Interface mutations in an antibody Fv modelled against a RelE/ParE family toxin

An arginine followed by two glycines marked a helical patch on the target, a type II toxin-antitoxin system RelE/ParE family toxin from Bacteroidota. The site also took in strands and loops bearing acidic, basic and hydrophobic side chains. All structures and outcomes described here came from computation, and no affinity was measured.

Target sequence: MEIIYKKRFLKDLKSIPAKAQLAIKSVLDSLRNSDSLETANVDYLKMEGQRPGGNYYRIRIGQYRMGIEYVHPDLVVIMVAVRGGFYNAFPPK

Starting Fv: VH: EVQLVQSGAEVKKPGESLKISCKGSGYTFTDYYIGWVRQMPGKGLEWMGMINPGSSYTYYSEKFKVQVTISADKSISTAYLQWSSLKASDTAMYYCARITPGYSEYFDYWGQGTLVTVSS VL: DIVMTQTPLSLSVTPGQPASISCRSSQSLVTEDGESTLHWYLQKPGQSPQLLIYEVSNRASGVPDRFSGSGSGTDFTLKISRVEAEDVGVYYCMQDLERPFTFGQGTKVEIK

In silico complex, binder last:
């Protein structure tokens, strides 16, 4: 799968502890090496409370949540944050 | 109303296989995790693991990782816990519980429990 | 694994009197954004556990206001301001900071 990274995500990643960065990179590798989100063996869920027709998902990575937009085969990584900061900012309004 | 309904009590012998079920209703099954909790006779609660029915992702606590299999059939809103070969030490009450997947992850609804008795 | 330690393990209370249950974790349960990851369950005799308090201090739906939770870091407390007969059972704390989720040993509350 081809993955597009938003600038927000790249900035978020810089402020995250090294151990968590490794876990996030491992998840990204799983996504990249898979044909679809459903076959990537990652802990994803579709976001509740988004606008009708929304395609936002979150991936759980320890204390962190990674926000994505996914319409097969296109996957966009939007942001990553600890759970509190994540649910205040995602999904996009 | 959210409900988790578990399969009935089981009396088994060591070495037998077993698969118990947990059927969810009153909510979108694929929007929440299902966790399994063991309670040995006279003991406290132990989290065994969970499944994300929407993604089929599973997590096992290390103690249970090779002892049980957790699965789900989302077409019938049902999660499963299974043993390939029961031991007498598997005698316990087994609860399924729904896990909120959001900000905090905790058990908001519980099944009625399935008593499994394994004896010669 | 995060170890959760409850004290006391058993508590016998005169009806109408307060009760207090302590839960201590082997490491801080505060996330990096300052949120707390500690929950309380009650298992009444012969029943499944039920959610009592989530996120340290929030009462679950239908839980009376005589139940309150507090604490932070490694030390948490559940208080019952006036124990009633229906409050009998085993109380468990649980953390969700990281998997595996872990419970305290339980505190059995009885009426004298």

Numbering runs sequentially along each chain. Antibody residues are marked heavy or light, and unmarked residues belong to the target. The arginine, R83, initially formed a salt bridge with light D96 and lay against heavy Y103. Heavy E105 paired with R60, light R99 paired with D43, and heavy Y33 hydrogen-bonded to D43 and R58. Each variant was built from and compared with the parent, the best design up to that point.

Heavy G102L + Y103A + E105R was predicted to bind far more weakly. No reliable pose emerged, so new contacts could not be assigned. Removing the ring that rested on R83, G84 and Y87 and reversing the charge facing R60 were both plausible causes.

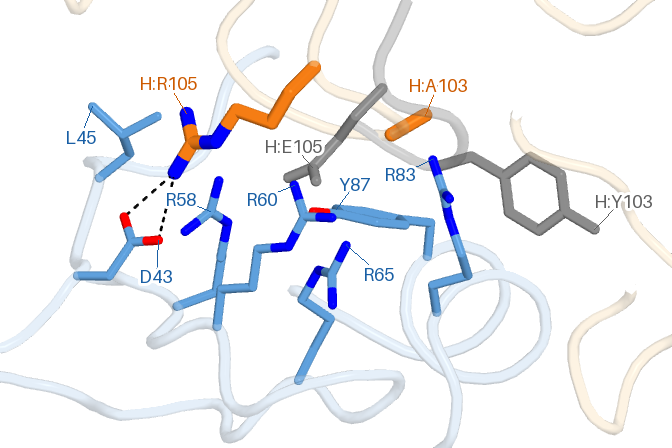
Heavy E105R and Y103A near target R58, R60, R83 and Y87, with old side chains gray, new ones orange and target residues blue. Dashes in these pictures mark polar contacts in a single prediction; the text goes by what most predictions agree on, which may be fewer bonds.

Heavy Y103R was predicted to bind far more tightly and became the parent. In this third heavy-chain loop, tyrosine had packed against R83, G84 and Y87. Arginine still lay against Y87, but also hydrogen-bonded to N88 and, through its backbone, to R83. Its long stem and polar tip probably suited a patch offering an aromatic ring beside an amide.

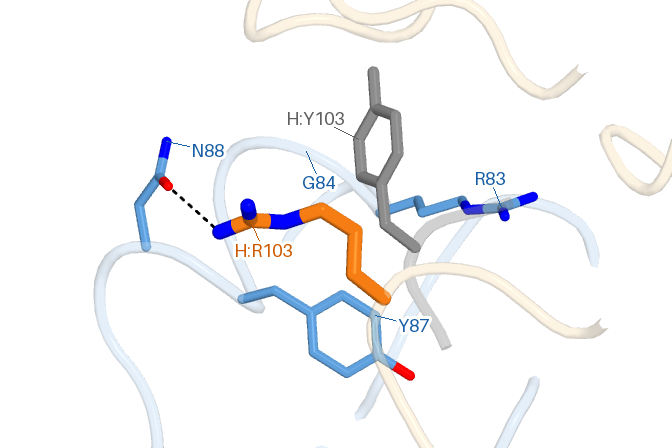
Heavy Y103R with target R83, G84, Y87 and N88.

Heavy P101N + light E35D was predicted to bind more tightly and was carried forward. Heavy N101 kept the proline's contact with L45, reached E48 and hydrogen-bonded to the K46 backbone. Heavy Y32 now engaged E48 and heavy D31 met K46, although light T31 eased off R83. Light position 35 had no stable target contact before or after, making the new amide the likelier contributor, though it was not tested alone.

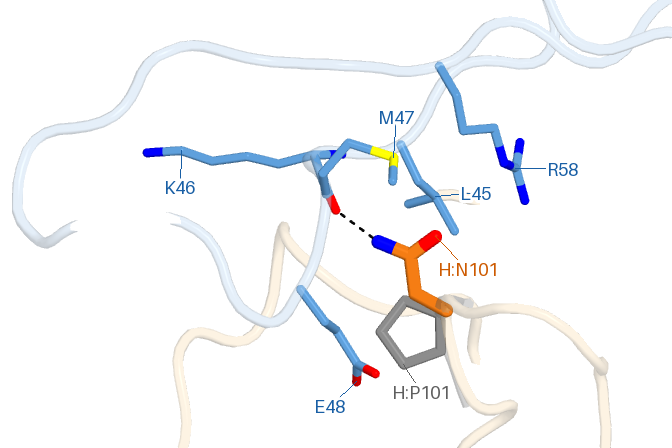
Heavy P101N beside target L45, K46 and E48.

With light T31D, the Fv was predicted to bind more weakly. The threonine had only grazed R83, and aspartate made no lasting contact despite its complementary charge. The contacts did not explain the decline.

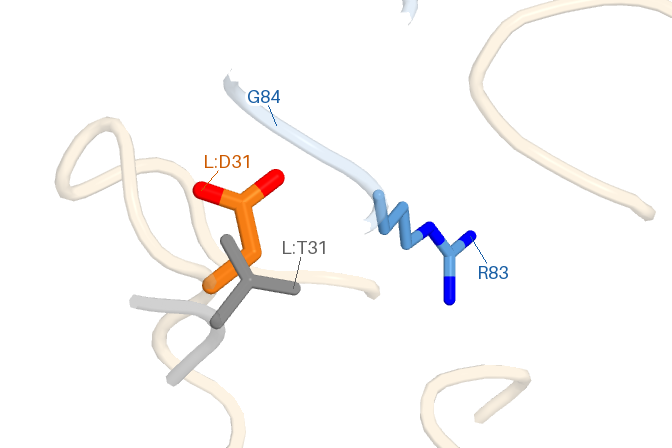
Light T31D near target R83 and G84.

The heavy Y33L + G102L variant was predicted to bind far more weakly. Heavy L33 retained packing on L45 but had no hydroxyl to bond with D43 and R58. Heavy L102 touched E48, while the glycine's backbone hydrogen bond to Y87 disappeared, as did the bond from heavy N101 to K46. Nonpolar contact apparently could not replace these polar links.

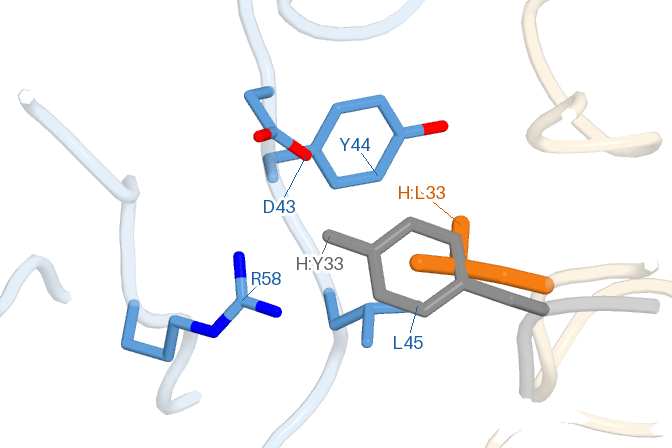
Heavy Y33L among target D43, Y44, L45 and R58.

Heavy D31L + N101L gave a design predicted to bind much more weakly. Heavy position 31 shifted its contact from K46 to E48. Heavy L101 held on to L45 but lost E48 and the K46 backbone bond, which a leucine side chain cannot make. Heavy G102 also lost its bond to Y87, suggesting a disturbance that spread along the loop.

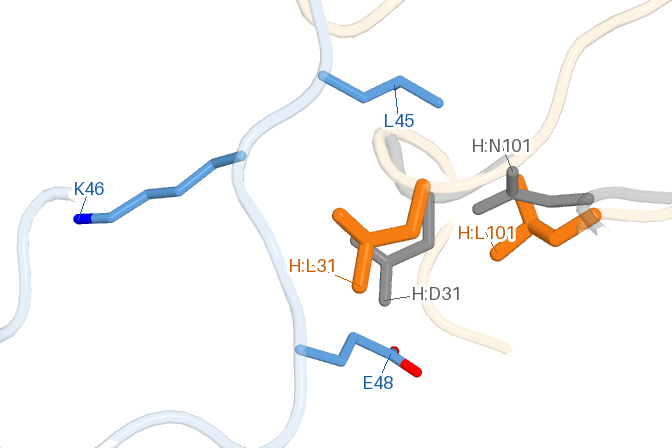
Heavy N101L and D31L with target L45, K46 and E48, the old binder superimposed on the new pose.

Heavy T100S + light E32L + light S36N was predicted to bind more tightly and replaced the parent. Only light position 32 contacted the target steadily, resting on V82 both before and after, and leucine was plausibly a better partner than glutamate for that hydrophobic residue. Light D33 also gained contact with V82, and heavy R103 bonded to the G84 backbone, while heavy D31 loosened from K46. Indirect contributions from the other mutations could not be excluded.

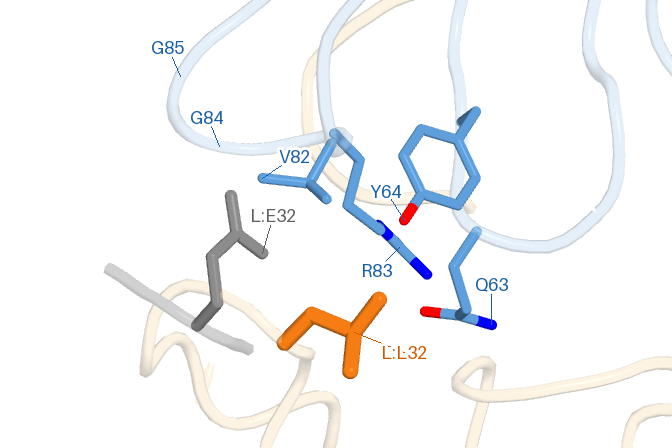
Light E32L near target Q63, Y64, V82 and G84.

For heavy N52L + R103G + E105D, the Fv was predicted to bind far more weakly. Heavy G103 gave up the arginine's hold on R83, G84, Y87 and N88. The shorter heavy D105 still paired with R60 but no longer with R58. Heavy L52 exchanged a Y44 backbone hydrogen bond for packing against Y44 and L45. New bonds from heavy S56 to E38 and N41 apparently did not compensate.

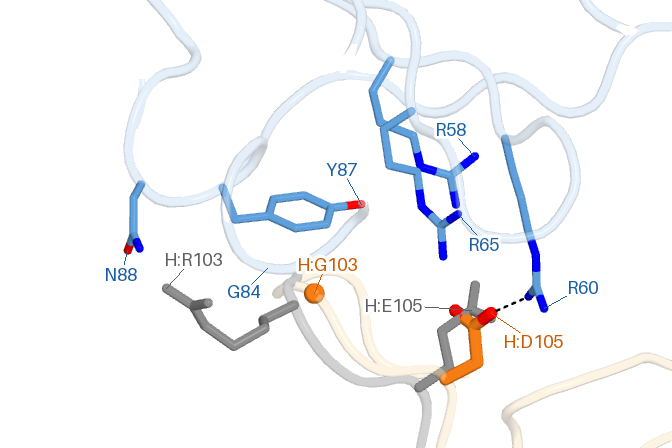
Heavy R103G and E105D with target R58, R60, G84, Y87 and N88.

Heavy Y57M + heavy G102W + light L32Y was predicted to bind more weakly. Methionine preserved the tyrosine's contacts with N41 and V42 but not D43. The backbone hydrogen bond at heavy position 102 moved from Y87 to E48, and heavy R103 lost its bond to G84. Light Y32 remained on V82, so the heavy-chain changes seemed the likelier cause.

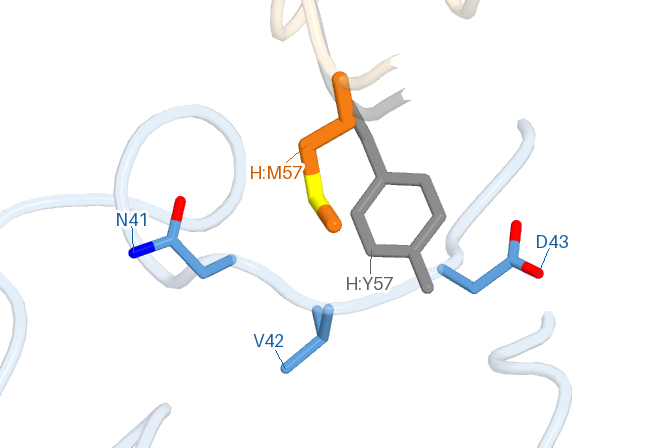
Heavy Y57M beside target N41, V42 and D43.

Combining heavy Y33W + heavy R103L + light D96Q produced a variant predicted to bind far more weakly. Tryptophan lay against D43 and L45 without the tyrosine's hydrogen bonds. Leucine kept Y87 packing and the backbone bond to R83 but lost G84 and N88. Neutral light Q96 lost both the salt bridge and the backbone bond to R83. Every mutation thus removed polar interactions, and their costs could not be separated.

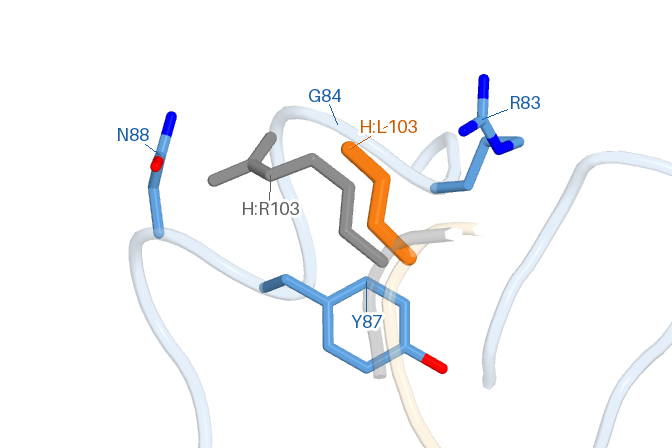
Heavy R103L with target R83, G84, Y87 and N88.

Heavy Y33D + heavy Y57Q + light L32Y was predicted to bind much more weakly. Heavy D33 formed a salt bridge with R60 but abandoned D43, L45 and R58, and heavy N101 disengaged from K46 and E48. Heavy Q57 stayed on V42 and D43 and bonded to N41, while light Y32 extended from V82 to Q63 and Y64. The losses around heavy positions 33 and 101 probably outweighed these additions.

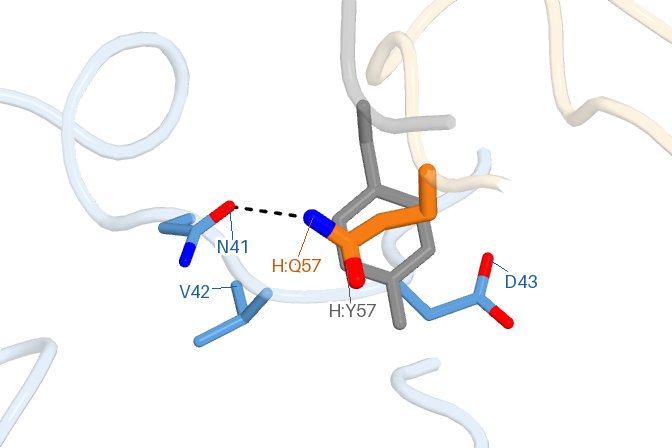
Heavy Y57Q next to target N41, V42 and D43.

The variant carrying heavy N52L + heavy N101P + light D35E was predicted to bind more weakly. Replacing the asparagines removed their hydrogen bonds to the Y44 and K46 backbones, leaving leucine against Y44 and L45 and proline against E48. Heavy Y32 lost E48, and light position 35 remained peripheral. The result was consistent with a preference for amides along this strand.

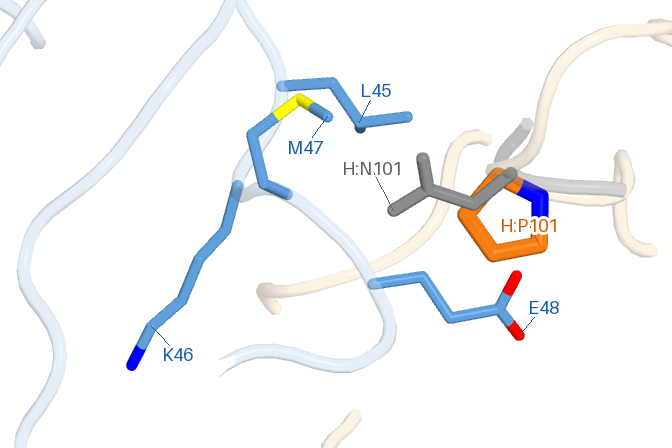
Heavy N101P alongside target L45, K46, M47 and E48.

Heavy T30S + D31A + Y32D was predicted to bind far more weakly. Heavy positions 30 and 31 had little or no target contact in either form. Heavy Y32, however, had packed against and hydrogen-bonded to E48, and aspartate put a negative charge beside that glutamate instead. Repulsion and the missing ring were the most likely explanation.

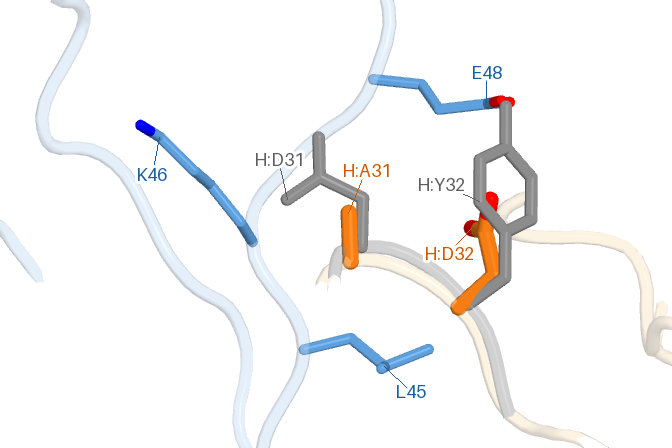
Heavy Y32D and D31A near target L45, K46 and E48.

With heavy Y33K + heavy G102Y + light T37W, the design was predicted to bind much more weakly. Lysine formed a salt bridge with D43 and kept L45 but lost the hydrogen bond to R58. Heavy Y102 only brushed Y87, to which the glycine backbone had bonded, and heavy R103 lost its G84 bond. Light W37 made fuller contact with R83 than threonine had, apparently without offsetting those losses.

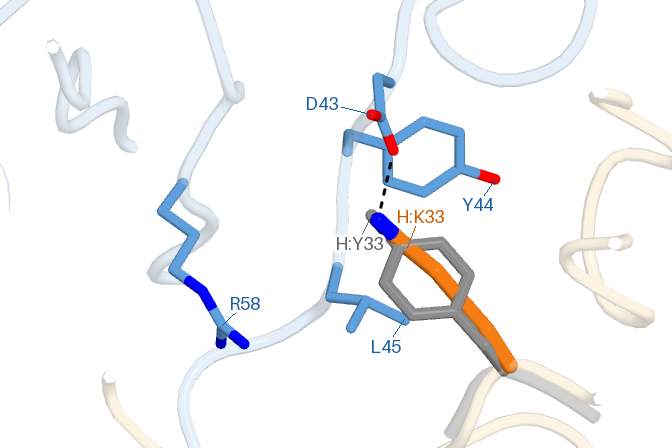
Heavy Y33K among target D43, Y44, L45 and R58.

Heavy D31Q + heavy R103Y + light R99Y was predicted to bind far more weakly. Heavy Y103 packed on the helical patch and kept the backbone bond to R83, but lacked the hydrogen bonds to G84 and N88. Light Y99 removed a positive charge near R60 at the price of the D43 salt bridge. Heavy Q31 gained a K46 backbone bond and contact with E48, while heavy Y32 lost E48. The forfeited polar interactions probably dominated.

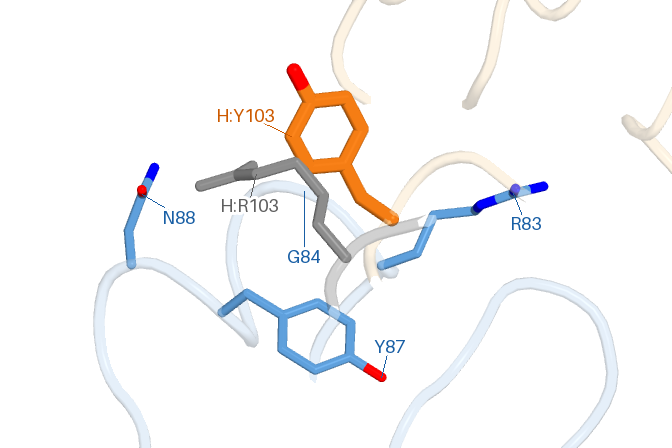
Heavy R103Y with target R83, G84, Y87 and N88.

The best design carried heavy T100S + P101N + Y103R and light E32L + E35D + S36N. It was predicted to bind far more tightly than the starting Fv, with a confidently modelled interface.

Final Fv: VH: EVQLVQSGAEVKKPGESLKISCKGSGYTFTDYYIGWVRQMPGKGLEWMGMINPGSSYTYYSEKFKVQVTISADKSISTAYLQWSSLKASDTAMYYCARISNGRSEYFDYWGQGTLVTVSS VL: DIVMTQTPLSLSVTPGQPASISCRSSQSLVTLDGDNTLHWYLQKPGQSPQLLIYEVSNRASGVPDRFSGSGSGTDFTLKISRVEAEDVGVYYCMQDLERPFTFGQGTKVEIK

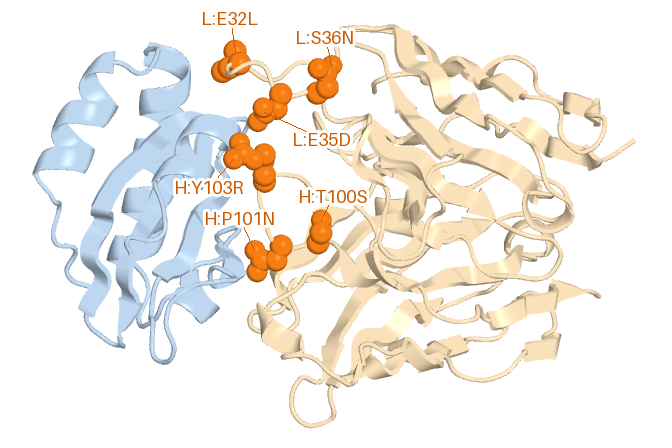
The whole final complex, with the target pale blue, the Fv pale orange and side chains that differ from the start as orange spheres.

The predictions most clearly favored arginine at heavy position 103, lying against Y87 and bonding to N88 and G84, the only gain traced to a single mutation. Evidence from combined mutations supported asparagines at heavy 52 and 101 for the strand backbone, tyrosine at heavy 33 for D43 and R58, tyrosines at heavy 32 and 57 for E48 and the N41 to D43 loop, and leucine at light 32 for V82. It also favored retaining the charge pairs of heavy E105 with R58 and R60, light D96 with R83, and light R99 with D43. The predictions disfavored aspartate at light 31 and, within combinations, bulky replacements for heavy G102, an acid beside E48, and hydrophobic side chains in place of those that hydrogen-bonded to the target.